# Nanobody variants against U-scoloptoxin(16)-Er6a

The target is U-scoloptoxin(16)-Er6a from *Ethmostigmus rubripes*.

Target sequence: WLSIGKIAIKDGKCDPKNGNLYAIGEKWYNDEDCFEITCIQGDKGSVAQQVASCPVHAVKPGCELVFPGGTYPKCCPYYECPNS

Starting nanobody, numbered sequentially along the chain: QVQLQESGGGLVQPGGSLRLSCAASGFNLDYSYMSWVRQAPGEGREWVSSIIWFDGITYYADSVKGRFTIARDNVKNTLYLLMDSLKSDDTAVYYCAKARRNSPDVEAFAYWGQGTQVTVSS

In silico complex, binder last:
Amino acid sequence: WLSIGKIAIKDGKCDPKNGNLYAIGEKWYNDEDCFEITCIQGDKGSVAQQVASCPVHAVKPGCELVFPGGTYPKCCPYYECPNS
Amino acid sequence: QVQLQESGGGLVQPGGSLRLSCAASGFNLDYSYMSWVRQAPGEGREWVSSIIWFDGITYYADSVKGRFTIARDNVKNTLYLLMDSLKSDDTAVYYCAKARRNSPDVEAFAYWGQGTQVTVSS
Repeated sequence: WLSIGKIAIKDGKCDPKNGNLYAIGEKWYNDEDCFEITCIQGDKGSVAQQVASCPVHAVKPGCELVFPGGTYPKCCPYYECPNS
Repeated sequence: QVQLQESGGGLVQPGGSLRLSCAASGFNLDYSYMSWVRQAPGEGREWVSSIIWFDGITYYADSVKGRFTIARDNVKNTLYLLMDSLKSDDTAVYYCAKARRNSPDVEAFAYWGQGTQVTVSS
């Protein structure tokens, strides 16, 4: 899923309150919860955040939910189904 | 430090309604998957509902679909569960939980509140 919204601004950069500032075009990751965030141009003179989140799949009976490693989107959970 | 605190539980008659609240702090909610999970006496934990906080996209277990509504308040950093048409089977302790990666699997939940009791009886 991909959504755009407001973010705190400091020194003309995106401030996600993680100890770092990001310029337009820069990306950062929340690997614990599996998000990719991009600082983008907002309204004139402003910035916005683009947040990419994992899709949710309907529960699949007979399948196992897998939690892969890595960064978004590789860390998104998926179902492995032995007979499909 | 992640902190989750539930409130709003109580005793209600079948067919009644309740609103549960979860105050959340210590993390950026924009980058979170928030969930309600319940545990009936003598049973395992059951996933109830989740929301992708930034997107506002919601998911429900089949057992509560059409009766429960998960919602969020970005100003108050509060997660809600609006429960309607309550049944005796809904009697449980309800937990607010922060899931690791978007998943209905309770083993993926890293942080839990203390829980709030909901009792549905005539």

All structures and binding outcomes described here come from computation, not experiment.

## CDR1, CDR2 and the target's strands

Design 1 introduces Y33N, I52H and D105L, and predicted binding is far weaker. In the starting nanobody, Y33 lies against target D33, F35 and S53 and hydrogen-bonds to the backbone of C34 and C54. Binder I52 meets target W1, and D105 grazes target L65. The mutant cannot be placed reliably, so the loss cannot be traced to particular contacts.

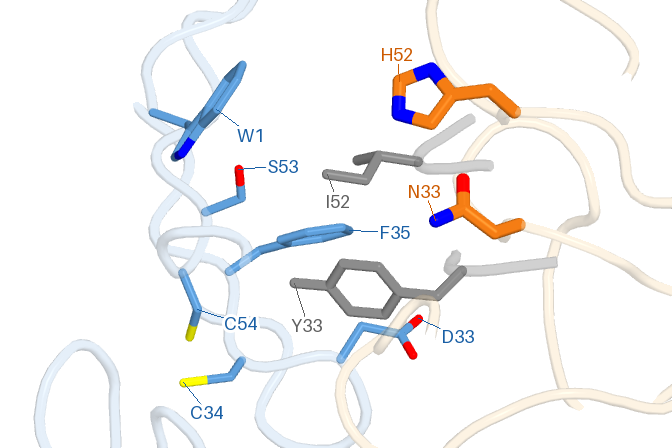
Y33N and I52H near target W1, D33 and F35, with old side chains gray, new ones orange and target residues blue. The close-ups each come from a single predicted structure, whose polar contacts are dashed; the discussion ignores those that don't recur across predictions.

Design 2 applies S32A, Y33F and F54I to the start and is predicted to be neutral. Binder position 32 stays at the margin of target F35. Lacking the hydroxyl, F33 gives up the tyrosine's hydrogen bonds and rests against target V56. The smaller I54 keeps target G5, Q49 and V51 but loses S3 and I4. The start remains the best design so far.

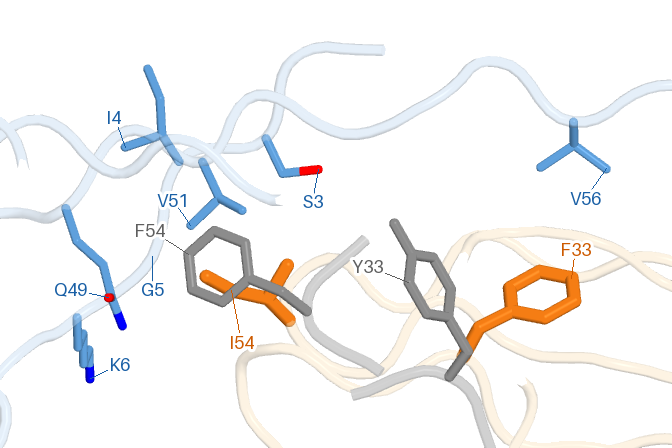
F54I and Y33F beside target G5, Q49, V51 and V56.

With D30Y, D55F and Y59F in design 3, the modelled interface deteriorates sharply. Each original residue makes hydrogen bonds: D30 to target Q49, D55 to target S3 and S53, and Y59 to target W1. Removing these polar groups or adding bulk may be responsible, but there is no dependable model of the complex to inspect.

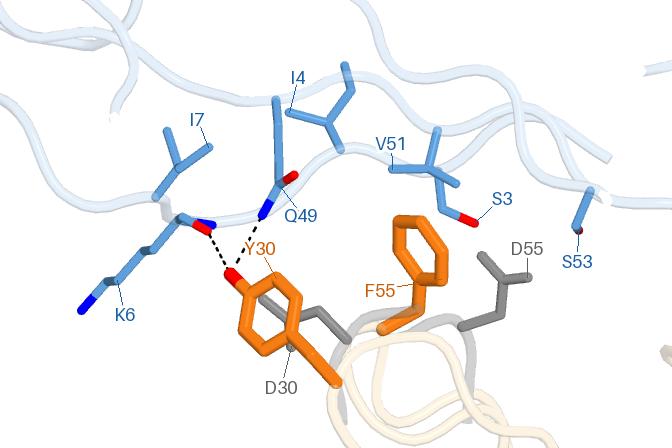
D55F and D30Y beside target S3, Q49 and S53.

## CDR3 and neighboring contacts

Design 4 pairs F54I with E107R, and predicted binding is stronger. I54 again retains the phenylalanine's contacts with target G5, Q49 and V51. Whereas E107 has no consistent partner, R107 hydrogen-bonds to the target backbone at K60 and C63 and lies along L65. Arginine can donate to backbone carbonyls as glutamate cannot, a plausible source of the gain, although neither mutation is tested alone. Both are carried forward.

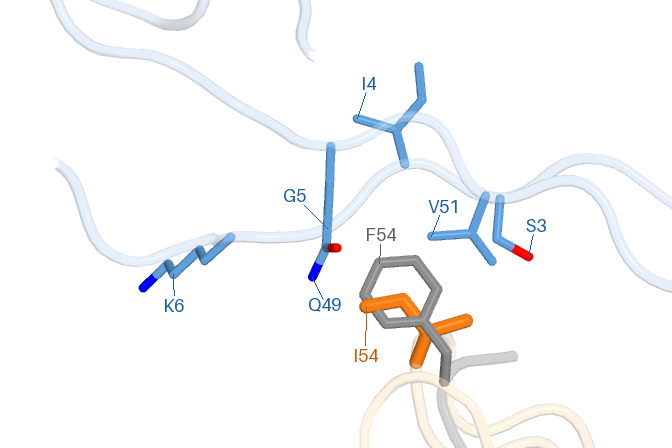
F54I among target S3, G5, Q49 and V51.

Adding I52L, N102P and P104L in design 5 improves the modelled interface. Binder position 52 shifts from target W1 to F35. N102 hydrogen-bonds to target S53 and the C54 backbone, whereas P102 sits against F35 and C54 without those bonds. L104 keeps target V56 but loses V59. Nonpolar contact around F35, or a loop stiffened by proline, may outweigh the lost bonds. This becomes the best design so far.

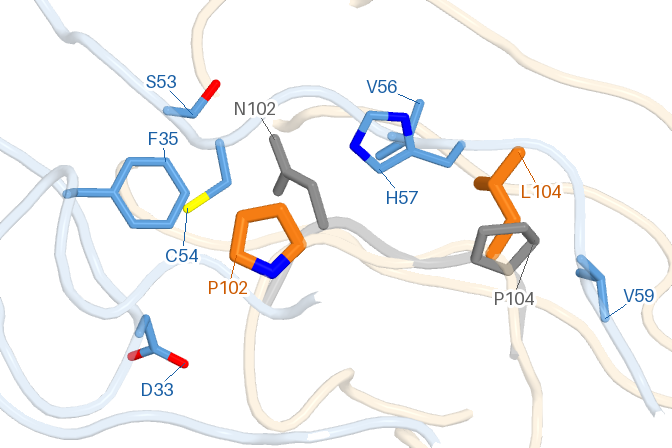
N102P and P104L near target F35, C54, V56 and V59.

Design 6, with R100N and R101K, leaves predicted binding about the same. Binder R100 leans on target F67, while N100 only brushes E32 and D33. K101 preserves the arginine's contacts with target D33, C34, F67 and P77, but its backbone hydrogen bonds move from P68 and C75 to D31 and E32. Another long, positive side chain apparently fits here. Neither mutation is retained.

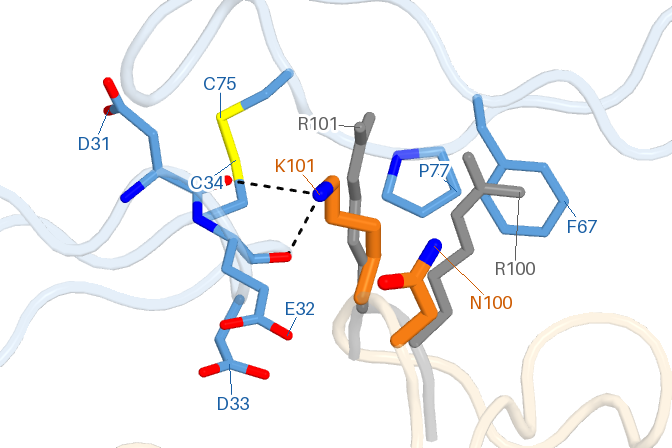
R101K and R100N beside target E32, D33, F67 and P77.

## Around target F35 and C54

Design 7 carries Y31W and P102W, and the modelled interaction gets much weaker. W31 keeps the tyrosine's hydrogen bond to target Q49 and reaches P16 and W28, but loses V51. W102 leaves target F35 and C54 for P55 and V56, and binder L52 also loses F35. The larger rings may disturb the fit around this aromatic target residue.

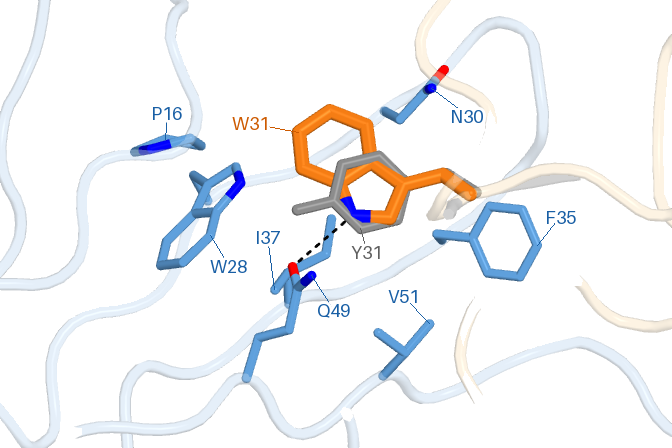
Y31W among target P16, W28, F35, I37 and Q49.

In design 8, the combination of S32Y, R101Q and P102Y is predicted to be strongly deleterious. Beforehand, S32 skims target F35, P102 contacts F35 and C54, and R101 bonds to the target backbone at P68 and C75. No reliable arrangement emerges for the mutant, so crowding near F35 and the loss of positive charge are only possible explanations.

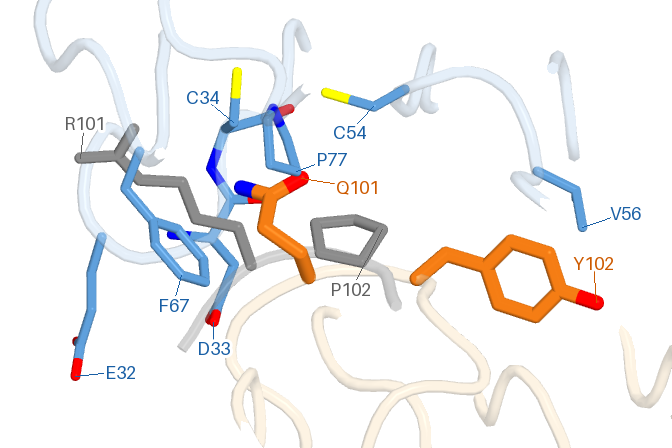
R101Q and P102Y near target C34, C54, F67 and P77.

Design 9 makes P102W alone, and predicted binding is weaker. Tryptophan touches target C54, P55 and V56 but lacks the proline's contact with F35, and binder L104 loses target V56. The position seems to suit a compact residue. The decline is smaller than in design 7, suggesting that Y31W adds a cost there. Design 5 remains the best design so far.

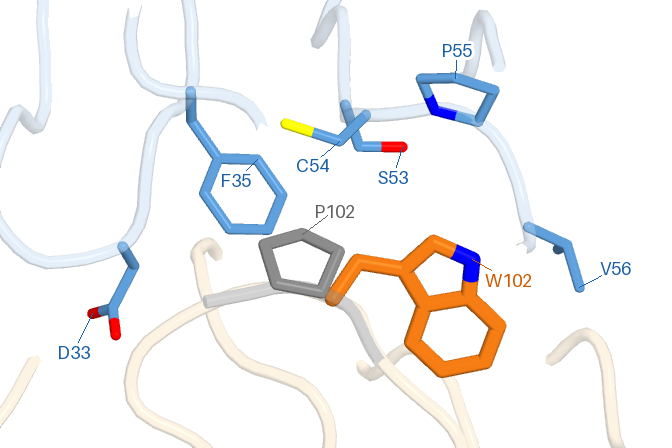
P102W beside target F35, C54, P55 and V56.

## Around target W1 and V56

The mutation I57R, in design 10, is predicted to be neutral. Both side chains lie against target W1, presumably because arginine also offers a surface that can cover an indole ring. Binder Y33 gains a hydrogen bond to W1 as binder D55 loses its own. Isoleucine is kept.

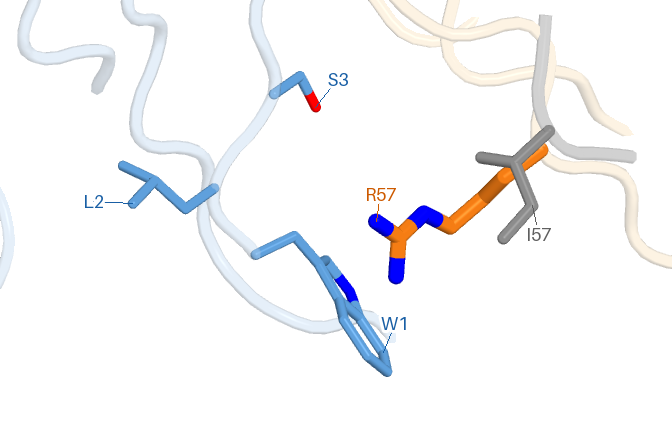
I57R next to target W1, L2 and S3.

With Y33F alone in design 11, the modelled interface improves slightly. Either ring rests against target V56, and in this background the tyrosine makes no hydrogen bond to the target, so its hydroxyl may be dispensable. That differs from the starting context of design 2, where the tyrosine has bonds to lose. Elsewhere, binder R101 gains a bond to the target E32 backbone, and R107 regains target L65. Y33F is carried forward.

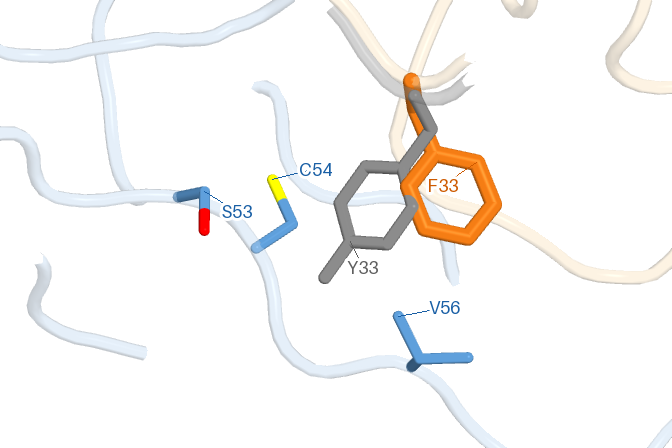
Y33F near target S53, C54 and V56.

## CDR3 and the target's C-terminal region

Design 12 introduces R101K, and predicted binding is essentially unchanged. Like arginine, lysine contacts target C34, F67 and P77 and bonds to the C75 backbone, although the bonds to E32 and P68 disappear. As in design 6, length and charge seem more important than the exact bonding pattern. Arginine stays.

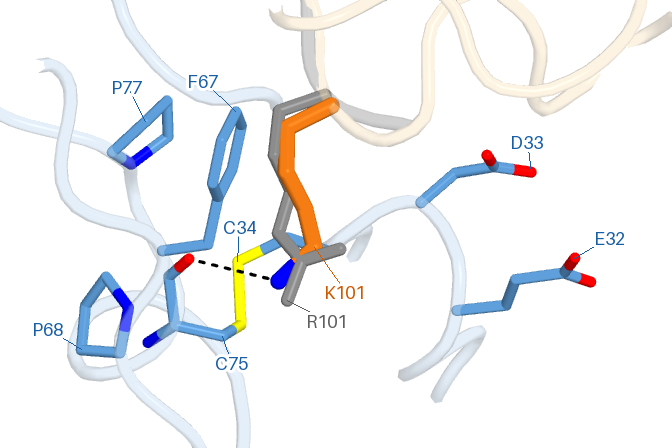
R101K among target E32, C34, F67, C75 and P77.

Design 13 combines R101H with Y111H, and the modelled interaction gets slightly weaker. H111 preserves the tyrosine's hydrogen bond to target E32. H101 still bonds to the target C75 backbone, but loses F67 and the bonds to E32 and P68. A shorter, mostly uncharged side chain may span this site less well, though the two mutations are not separated.

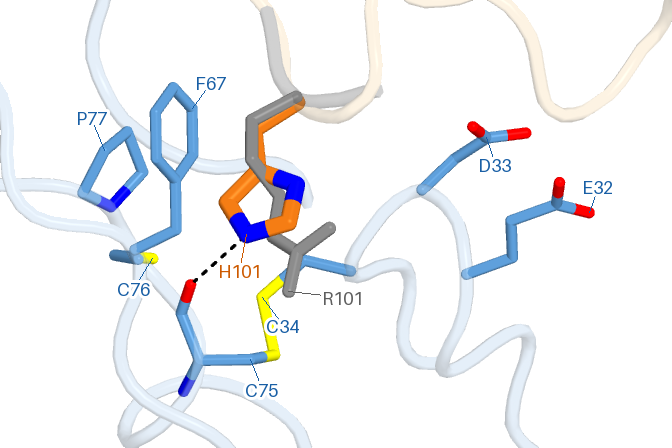
R101H beside target C34, F67, C75 and P77.

In design 14, D105E is predicted to be deleterious. Both acids contact target V59 and L65 and hydrogen-bond to Y79, and glutamate also presses against Y79, so the local contacts do not explain the decline. The extra methylene may displace CDR3, since binder R101, P102 and R107 lose contacts with target E32, F35 and K60, respectively.

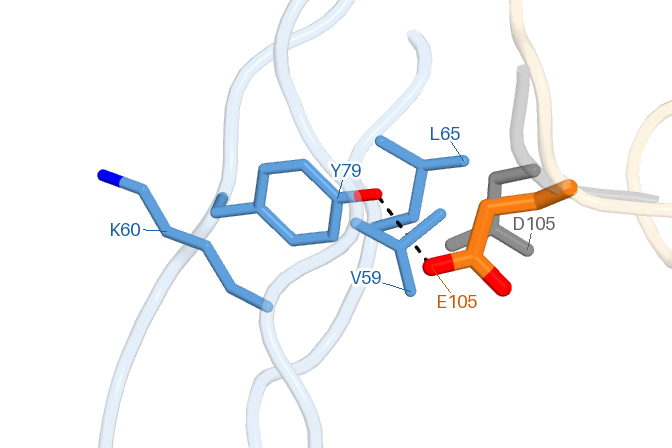
D105E near target V59, K60, L65 and Y79.

## The interface as a whole

The best design overall is design 11, which carries Y33F, I52L, F54I, N102P, P104L and E107R. Its predicted binding is far stronger than that of the start, and its interface is modelled with confidence.

Its sequence is: QVQLQESGGGLVQPGGSLRLSCAASGFNLDYSFMSWVRQAPGEGREWVSSILWIDGITYYADSVKGRFTIARDNVKNTLYLLMDSLKSDDTAVYYCAKARRPSLDVRAFAYWGQGTQVTVSS

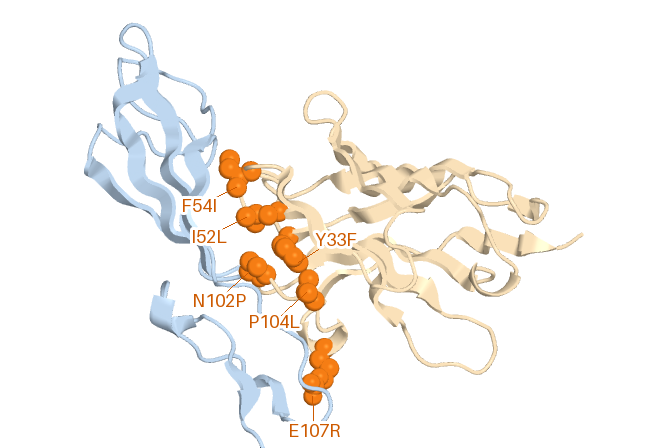
The final complex, with the target pale blue, the binder pale orange and side chains that differ from the start as orange spheres.

The predictions favor a nonpolar center of moderately sized side chains. Binder Y31, L52 and P102 gather around target F35, I54 covers target G5, Q49 and V51, and F33, Y59 and L104 surround target V56. Binder position 57 accepts isoleucine or arginine against target W1.

Around this center, the favored design places long, positive side chains against the target backbone: arginine or lysine at 101 and arginine at 107. It also retains hydrogen bonds from D30 to target Q49, D55 to target W1 and S3, D105 to target Y79 and Y111 to target E32, along with a salt bridge from K98 to target D33.

The predictions argue against tryptophan at binder position 102, glutamate at 105 and probably tryptophan at 31. Asparagine at 33, tyrosine at 102 and aromatic replacements for D30 and D55 also warrant caution, although they appear only in combination with other mutations.